A valine on a strand of the target, flanked by a glutamate and a leucine, lay beneath two aromatic side chains of the starting nanobody. The target was a THUMP-like domain-containing protein from Propionibacteriaceae, possibly a single domain of it. All structures here were modelled, and the effects on binding were predicted from those models rather than measured.

Target sequence: MAAPQAFVYEPDGAVVRAGLTDELARLLRADRLDAHAAYLTAPHHLPTPFAEAFAVSEVLPFDEKALRAWVRERGVGTLEIKKRGLDVDPAALRRRLKPKGRAAATLILTPSPSGALALVCSRA

Starting nanobody: QVQLQESGGGLVQAGGSLRLTCALSERISSVNSVGWFRQPPGKEREFVASLFTPNDAPHYTDSVKGRFTISRDNAENTLYLQMNSLKTEDTAVYYCAAGNYSPGSYAEYWDYWGQGTQVTVSS

The two are predicted to dock like this:
Amino acid sequence: MAAPQAFVYEPDGAVVRAGLTDELARLLRADRLDAHAAYLTAPHHLPTPFAEAFAVSEVLPFDEKALRAWVRERGVGTLEIKKRGLDVDPAALRRRLKPKGRAAATLILTPSPSGALALVCSRA
Amino acid sequence: QVQLQESGGGLVQAGGSLRLTCALSERISSVNSVGWFRQPPGKEREFVASLFTPNDAPHYTDSVKGRFTISRDNAENTLYLQMNSLKTEDTAVYYCAAGNYSPGSYAEYWDYWGQGTQVTVSS
């Protein structure tokens, strides 16, 4: 397992259902962000049909007050929320964050050994 | 425990430049974010700039974009803030900060702080 690196990978659902996330991690030379959620992280971008890659630009605590402040500060209006391994309704969270700006952003929500995180990222 | 020490502050005329330096007691790669805050006279501490250390992705508050540049030197464990085209409203005590998972303006999530360096911009 590793802390968030420059890239995060979302394995294809078929890879996860087949129980092959750790095999994919080895092929990518990547590590899990958490033992129980299927996100991988690495310092490098290695294109693969088995996962979607995201470049990370910020790591936030998963804390609604912090996320609302971040949305306002960055002027986010178009907000994509992805998640695995957390009991969160992304659509309801997006509404509560009230994104009203002009910028677009993607958040990946994931558990981690130090608590739930929100990763600010863009598709690589 | 990461210890931070700022230097390079001083008095400068409007339109001038200063370069602030922050020495870290540990490698910058041991934290996920490093950054700068400032506290103008009579105001609360406010965010200036940050780096996401794995790839040096920068963020700036709007009032300093295009004028300030955050950067680092891994060999010297040093964070910099290059401040150009300084204005009187940039007058503040400048603090460097570091955190494991708390970039951005929400100061409560930054774990380690320097003691600050005074920057005074005269007209």
């Amino acid at each position: 397992m590793a802390a968030p690196q420059a890239f995060v990978y979302e394995p294809d659902g078929a890879v996860v259902r087949a129980g092959l996330t750790d095999e994919l991690a080895r092929l990518l030379r990547a590590d899990r962000l958490d033992a129980h959620a299927a996100y991988l992280t690495a310092p490098h971008h290695l294109p693969t049909p088995f996962a979607e890659a995201f470049a990370v630009s910020e790591v936030l605590p998963f804390d609604e007050k912090a996320l609302r402040a971040w949305v306002r500060e960055r002027g986010v209006g178009t907000l994509e929320i992805k998640k695995r391994g957390l009991d969160v309704d992304p659509a309801a969270l997006r509404r509560r964050l009230k994104p009203k700006g002009r910028a677009a952003a993607t958040l990946i929500l994931t558990p981690s050994p130090s608590g739930a995180l929100a990763l600010v990222c863009s598709r690589a | 425990q990461v210890q931070l020490q700022e230097s390079g502050g001083g008095l400068v005329q409007a339109g001038g430049s200063l370069r602030l330096t922050c020495a870290l007691s540990e490698r910058i790669s041991s934290v996920n974010s490093v950054g700068w805050f400032r506290q103008p006279p009579g105001k609360e501490r406010e965010f200036v700039a940050s780096l996401f250390t794995p790839n040096d992705a920068p963020h700036y508050t709007d009032s300093v974009k295009g004028r300030f540049t955050i950067s680092r030197d891994n060999a010297e464990n040093t964070l910099y803030l290059q401040m150009n085209s300084l204005k009187t409203e940039d007058t503040a005590v400048y603090y460097c900060a570091a955190g494991n998972y708390s970039p951005g303006s929400y100061a409560e999530y930054w774990d380690y702080w320097g003691q600050g360096t005074q920057v005074t911009v005269s007209s």

Numbering runs sequentially along each chain, not by an antibody scheme. The binder's CDR1 and CDR2 met the target's N-terminal loop and the strand around Val59, while CDR3 reached from that strand to the neighbouring helix.

## Round 1: F52L and Y101F

Together, F52L and Y101F were predicted to destabilize the complex severely. The binder's Phe52 had rested on target Val56, Ser57 and Val59, and its Tyr101 on Val59 and Leu117. With one ring and one hydroxyl removed, the model could not place the nanobody reliably, and neither edit could be singled out. The starting design remained the running best.

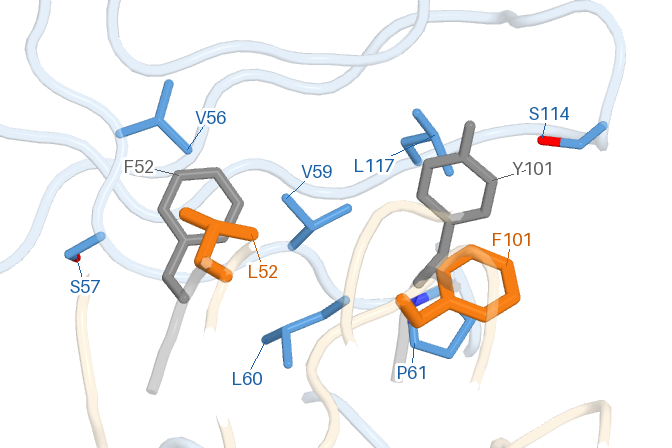
F52L and Y101F near target Val56, Ser57, Val59 and Leu117, with old side chains gray, new ones orange and target residues blue. Here and below, any dashes link polar atoms that lie close in one sampled model; the text counts only contacts that most of the models share.

## Round 2: N32L

N32L left predicted binding about the same. In CDR1, a hydrogen bond to the backbone of target Pro4 gave way to packing against Pro4 and Val59, and binder Ser102 picked up contacts with Glu58 and Val59. The nonpolar contact may simply have offset the lost bond. The edit was not kept.

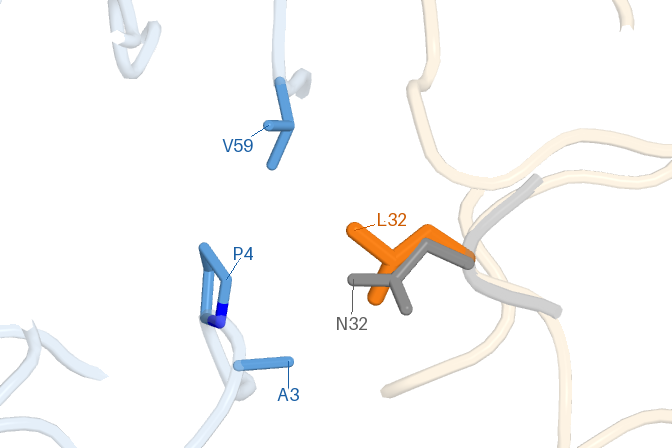
N32L beside target Ala3, Pro4 and Val59.

## Round 3: N32L and P103M

With N32L and P103M, the nanobody was expected to be a stronger binder. Leu32 lay against target Val59. In CDR3, Pro103 had only grazed target Leu60, whereas methionine reached Leu60, Pro61, Ala66 and Trp70. Since N32L alone had changed little, the gain probably came from fitting a flexible, nonpolar chain between strand and helix. Both edits entered the running best.

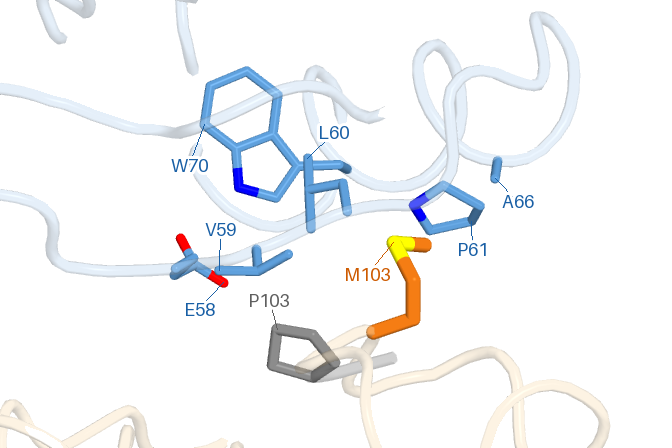
P103M among target Leu60, Pro61, Ala66 and Trp70.

## Round 4: F52N

F52N gave what was expected to be a weaker binder, and was dropped. Asparagine hydrogen-bonded to the backbone of target Ser57 and touched Glu58, but gave up the ring's contacts with Val56 and Val59. Binder Pro54, Ala57 and His59 each lost a contact too. One new bond apparently could not replace broad coverage of the strand.

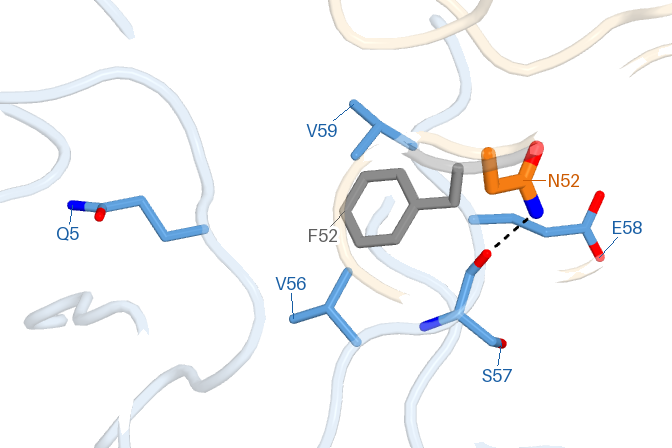
F52N over the target strand from Val56 to Glu58 and Val59.

## Round 5: G104W

G104W was predicted to stabilize the complex and joined the running best. Glycine had scarcely reached target Glu73; tryptophan lay against Glu58 and Arg74, and binder Tyr106 gained a hydrogen bond to the backbone of target Ala69. An indole can cover the aliphatic stems of such charged residues, which plausibly outweighed binder His59 losing its contacts with the same pair.

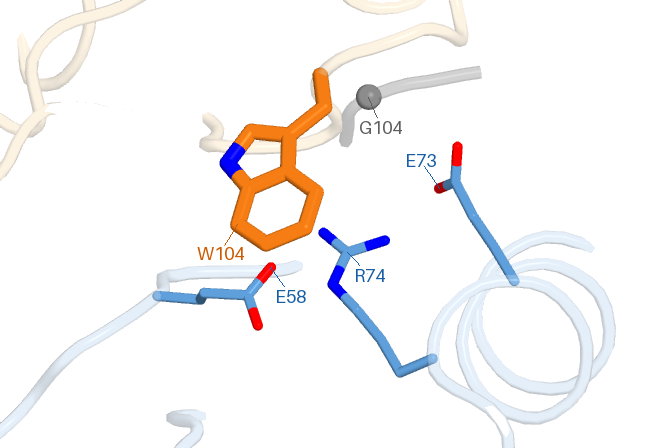
G104W near target Glu58, Glu73 and Arg74.

## Round 6: Y106R

Predicted stability hardly moved with Y106R. The CDR3 tyrosine had packed against Ala69 and Glu73 of the target helix and bonded to the Ala69 backbone. Arginine exchanged all this for a salt bridge with Glu73, seemingly an even trade, perhaps because water competes for surface charges. Tyrosine stayed.

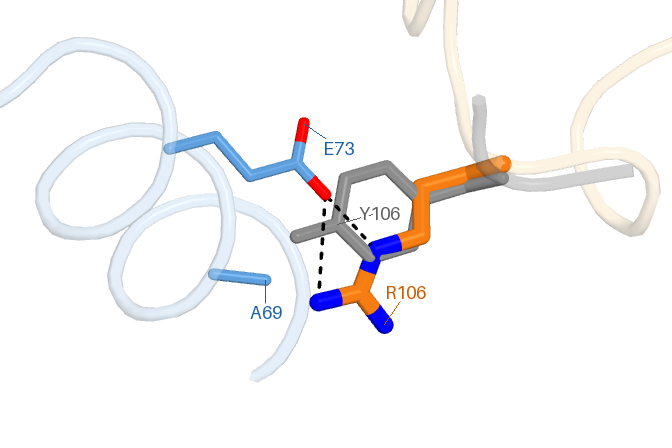
Y106R beside target Ala69 and Glu73.

## Round 7: Y109N

Y109N was expected to make a far weaker binder. In CDR3, Tyr109 had covered target Pro61 and Ala66 while hydrogen-bonding to Asp63. Asparagine can form hydrogen bonds but lacks the ring's reach and flat surface, a likely reason that no dependable binding pose emerged. The edit was discarded.

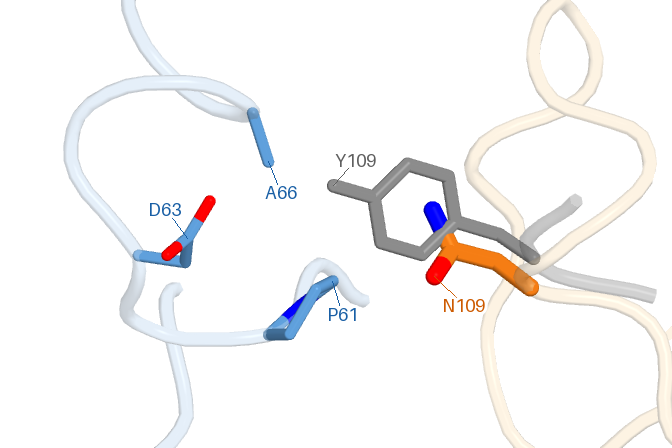
Y109N near target Pro61, Asp63 and Ala66.

## Round 8: Y101S and Y109S

A large destabilization was predicted for Y101S with Y109S. The two tyrosines had shared target Pro61, with Tyr101 also covering Val59 and Leu60, and Tyr109 reaching Asp63 and Ala66. Serines preserved hydroxyls but removed both rings, and the pose became uncertain. Their separate effects were unresolved, and neither was retained.

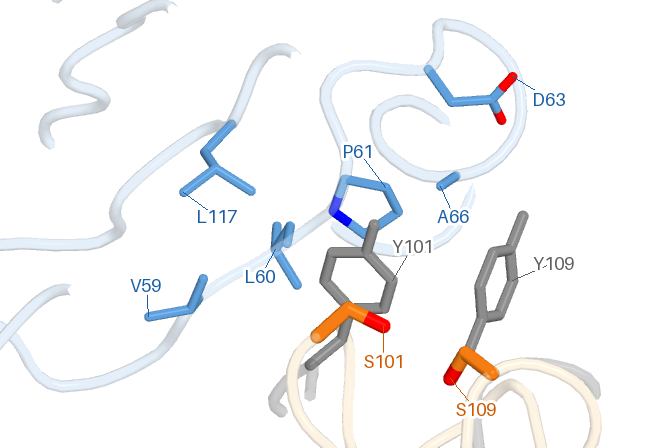
Y101S and Y109S with target Val59, Leu60, Pro61, Asp63, Ala66 and Leu117.

## Round 9: F52I

F52I was predicted to destabilize the complex greatly and was set aside. Phenylalanine had spanned the target strand from Val56 to Val59, but isoleucine merely brushed Ser57. Binder Tyr106 also lost its bond to target Ala69. Isoleucine fared worse than asparagine had, suggesting that shape and reach mattered here more than hydrophobicity alone.

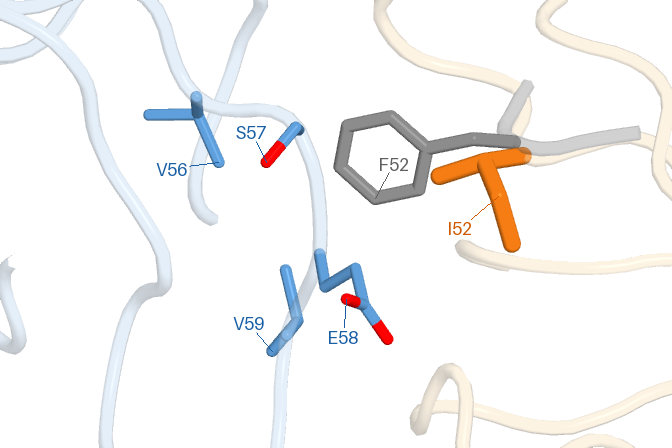
F52I over target Val56, Ser57, Glu58 and Val59.

## Round 10: S33H

The S33H variant was expected to be a much stronger binder and became the running best. This CDR1 serine had made no lasting contact. Histidine packed against target Glu58 and Val59 and hydrogen-bonded to the Val59 backbone, so its polar ring seemed well matched to an exposed strand. Three CDR2 residues gained contacts, while three in CDR3 each lost one.

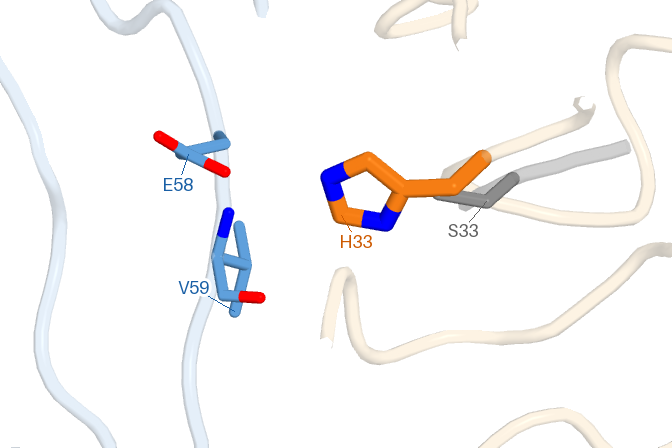
S33H against target Glu58 and Val59.

## Round 11: Y101W

Y101W was predicted to destabilize the complex sharply. Tryptophan touched the same target residues as tyrosine had: Val59, Leu60, Pro61 and Leu117. Elsewhere, binder Phe52 lost target Glu58 and binder Tyr106 lost Ala66. The larger ring may have nudged the loops out of place, but these small changes did not explain so large a loss. Tyr101 was kept.

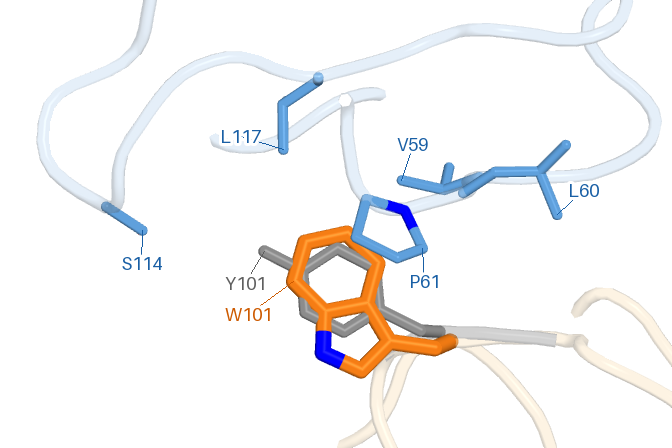
Y101W among target Val59, Leu60, Pro61 and Leu117.

## Round 12: L32R and W104G

Combining L32R with W104G produced what was expected to be a far weaker binder. Leucine had packed against target Pro4 and Val59, whereas arginine only skimmed Ala3 and Pro4. Glycine surrendered the tryptophan's packing on target Glu73 and Arg74. Both sites lost contact, so this round could not apportion the damage. Neither edit was carried forward.

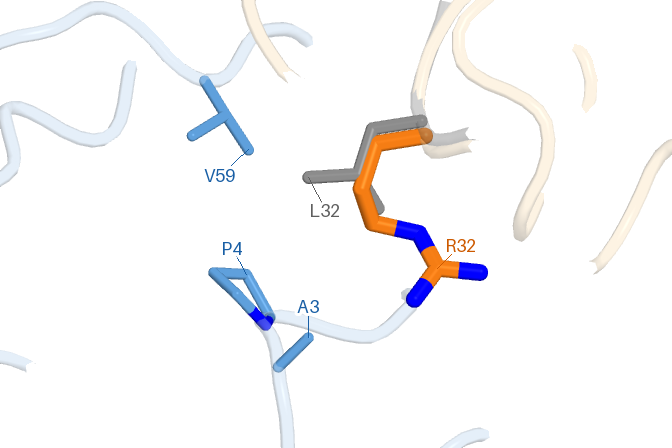
L32R near target Ala3, Pro4 and Val59.

## Round 13: P54E

For P54E, the prediction was a much less stable complex. Glutamate still touched target Gln5 and Ala6, as the CDR2 proline had, and contact with target Glu58 passed from binder Phe52 to Ser102. The contacts offered little explanation. Proline may have held the loop in shape, or a charge may have been unwelcome there. The running best was unchanged.

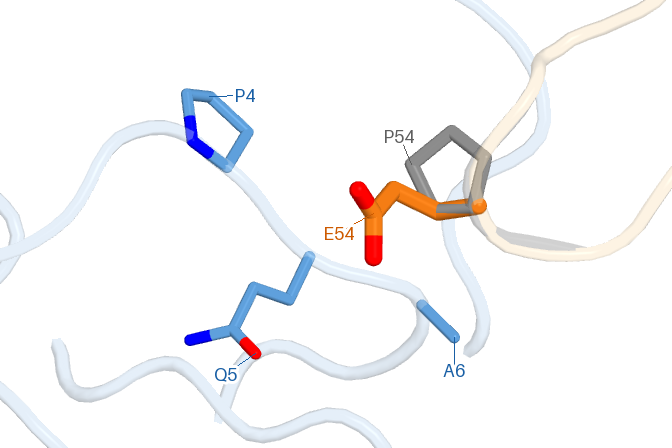
P54E beside target Pro4, Gln5 and Ala6.

## Round 14: F52G and Y101L

F52G together with Y101L was expected to yield a much weaker binder. The two binder rings had jointly covered target Gln5, the stretch from Val56 to Pro61, and Leu117. Without them, the model found no convincing pose. This agreed with the earlier losses at both positions without isolating either edit, and both were rejected.

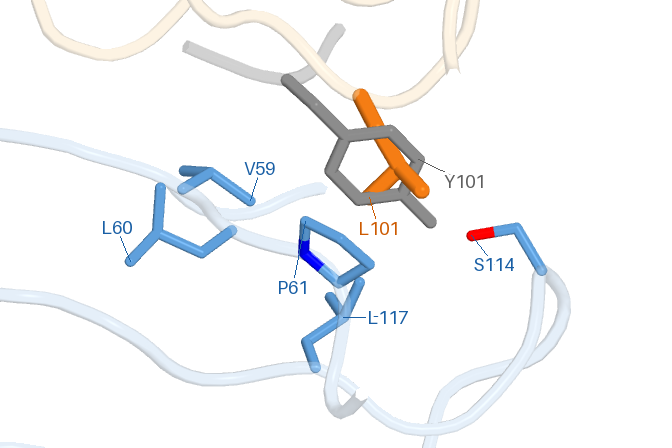
Y101L near target Val59, Leu60, Pro61 and Leu117.

## Round 15: L32Y and N55G

The pair L32Y and N55G was predicted to destabilize the complex and was not adopted. Tyrosine kept the leucine's contacts with target Pro4 and Val59 and added Ala3. Glycine lost the asparagine's hydrogen bond to the target Val56 backbone and most of its contact with Ala6, while binder Phe52 and Pro54 also shed contacts. A loosened CDR2 was a plausible cause, though neither edit was tested alone.

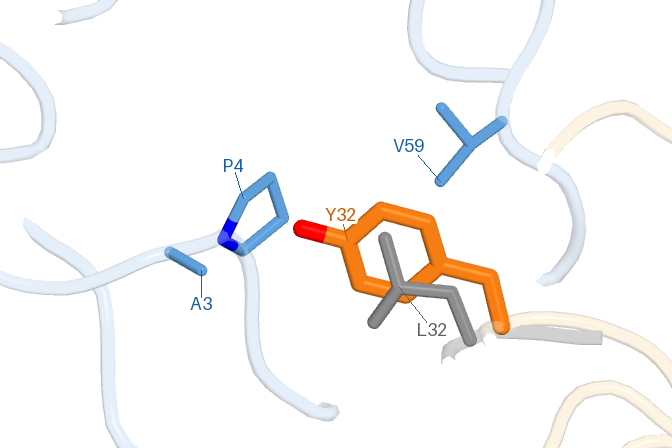
L32Y beside target Ala3, Pro4 and Val59.

## Round 16: Y101F and Y106W

Y101F with Y106W was expected to give a weaker binder. Phe101 preserved all the tyrosine's packing partners, while Trp106 held target Lys65 and Ala66 but lost Ala69. Either the missing hydroxyl or the altered fit on the helix could have been responsible. Both tyrosines stayed.

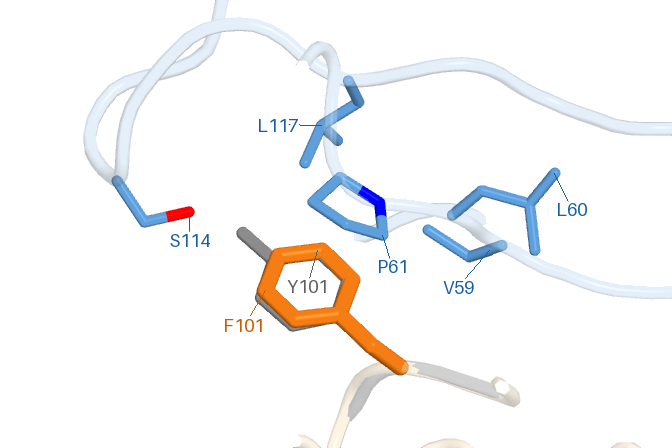
Y101F among target Val59, Leu60, Pro61 and Leu117.

## Round 17: W104G

On its own, W104G was predicted to destabilize the complex heavily. Packing against target Glu73 and Arg74 shrank to a faint touch on Glu73, and binder His59 returning to Arg74 evidently did not compensate. This edit could therefore have accounted for the large loss in round 12, leaving the effect of L32R unknown. Tryptophan was retained.

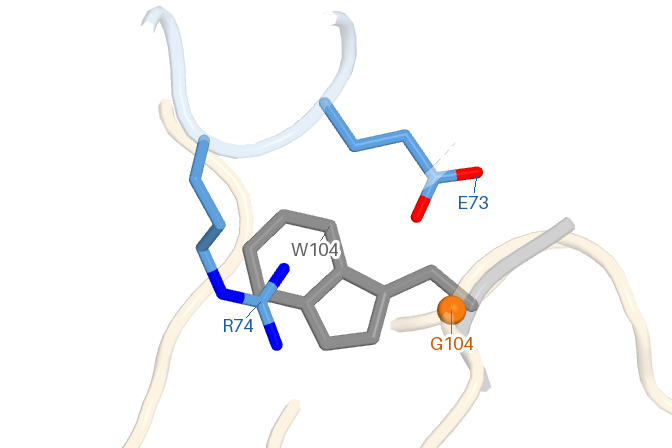
W104G near target Glu73 and Arg74.

## What the predictions favor

The best design overall came from round 10 and carried N32L, S33H, P103M and G104W. Its interface was modelled with confidence, and it was expected to be a much stronger binder than the starting nanobody.

Final nanobody: QVQLQESGGGLVQAGGSLRLTCALSERISSVLHVGWFRQPPGKEREFVASLFTPNDAPHYTDSVKGRFTISRDNAENTLYLQMNSLKTEDTAVYYCAAGNYSMWSYAEYWDYWGQGTQVTVSS

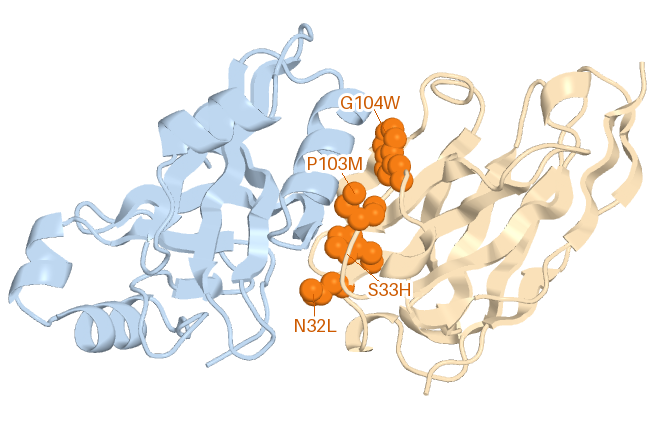
The final complex, with the target pale blue, the binder pale orange and side chains that differ from the start as orange spheres.

Along the target strand centred on Val59, the predictions favored rings of particular shapes: binder Phe52 across Val56 to Val59, His33 bonding to the Val59 backbone, and Tyr101 over Val59 to Pro61 and Leu117. Binder Asn55 and Ser102 supplied further backbone hydrogen bonds, though their value was not isolated.

Toward the target helix, they favored a flexible nonpolar Met103 and a bulky Trp104 against Glu73 and Arg74, with binder Ser105 bonding to Glu73 and Tyr109 covering Pro61 and Ala66. There was some latitude at binder position 32, where asparagine and leucine were comparable, and at 106, where arginine matched tyrosine.

The changes to avoid, by these predictions, were smaller side chains at binder positions 52, 104 and 109, tryptophan at 101, and glutamate in place of Pro54.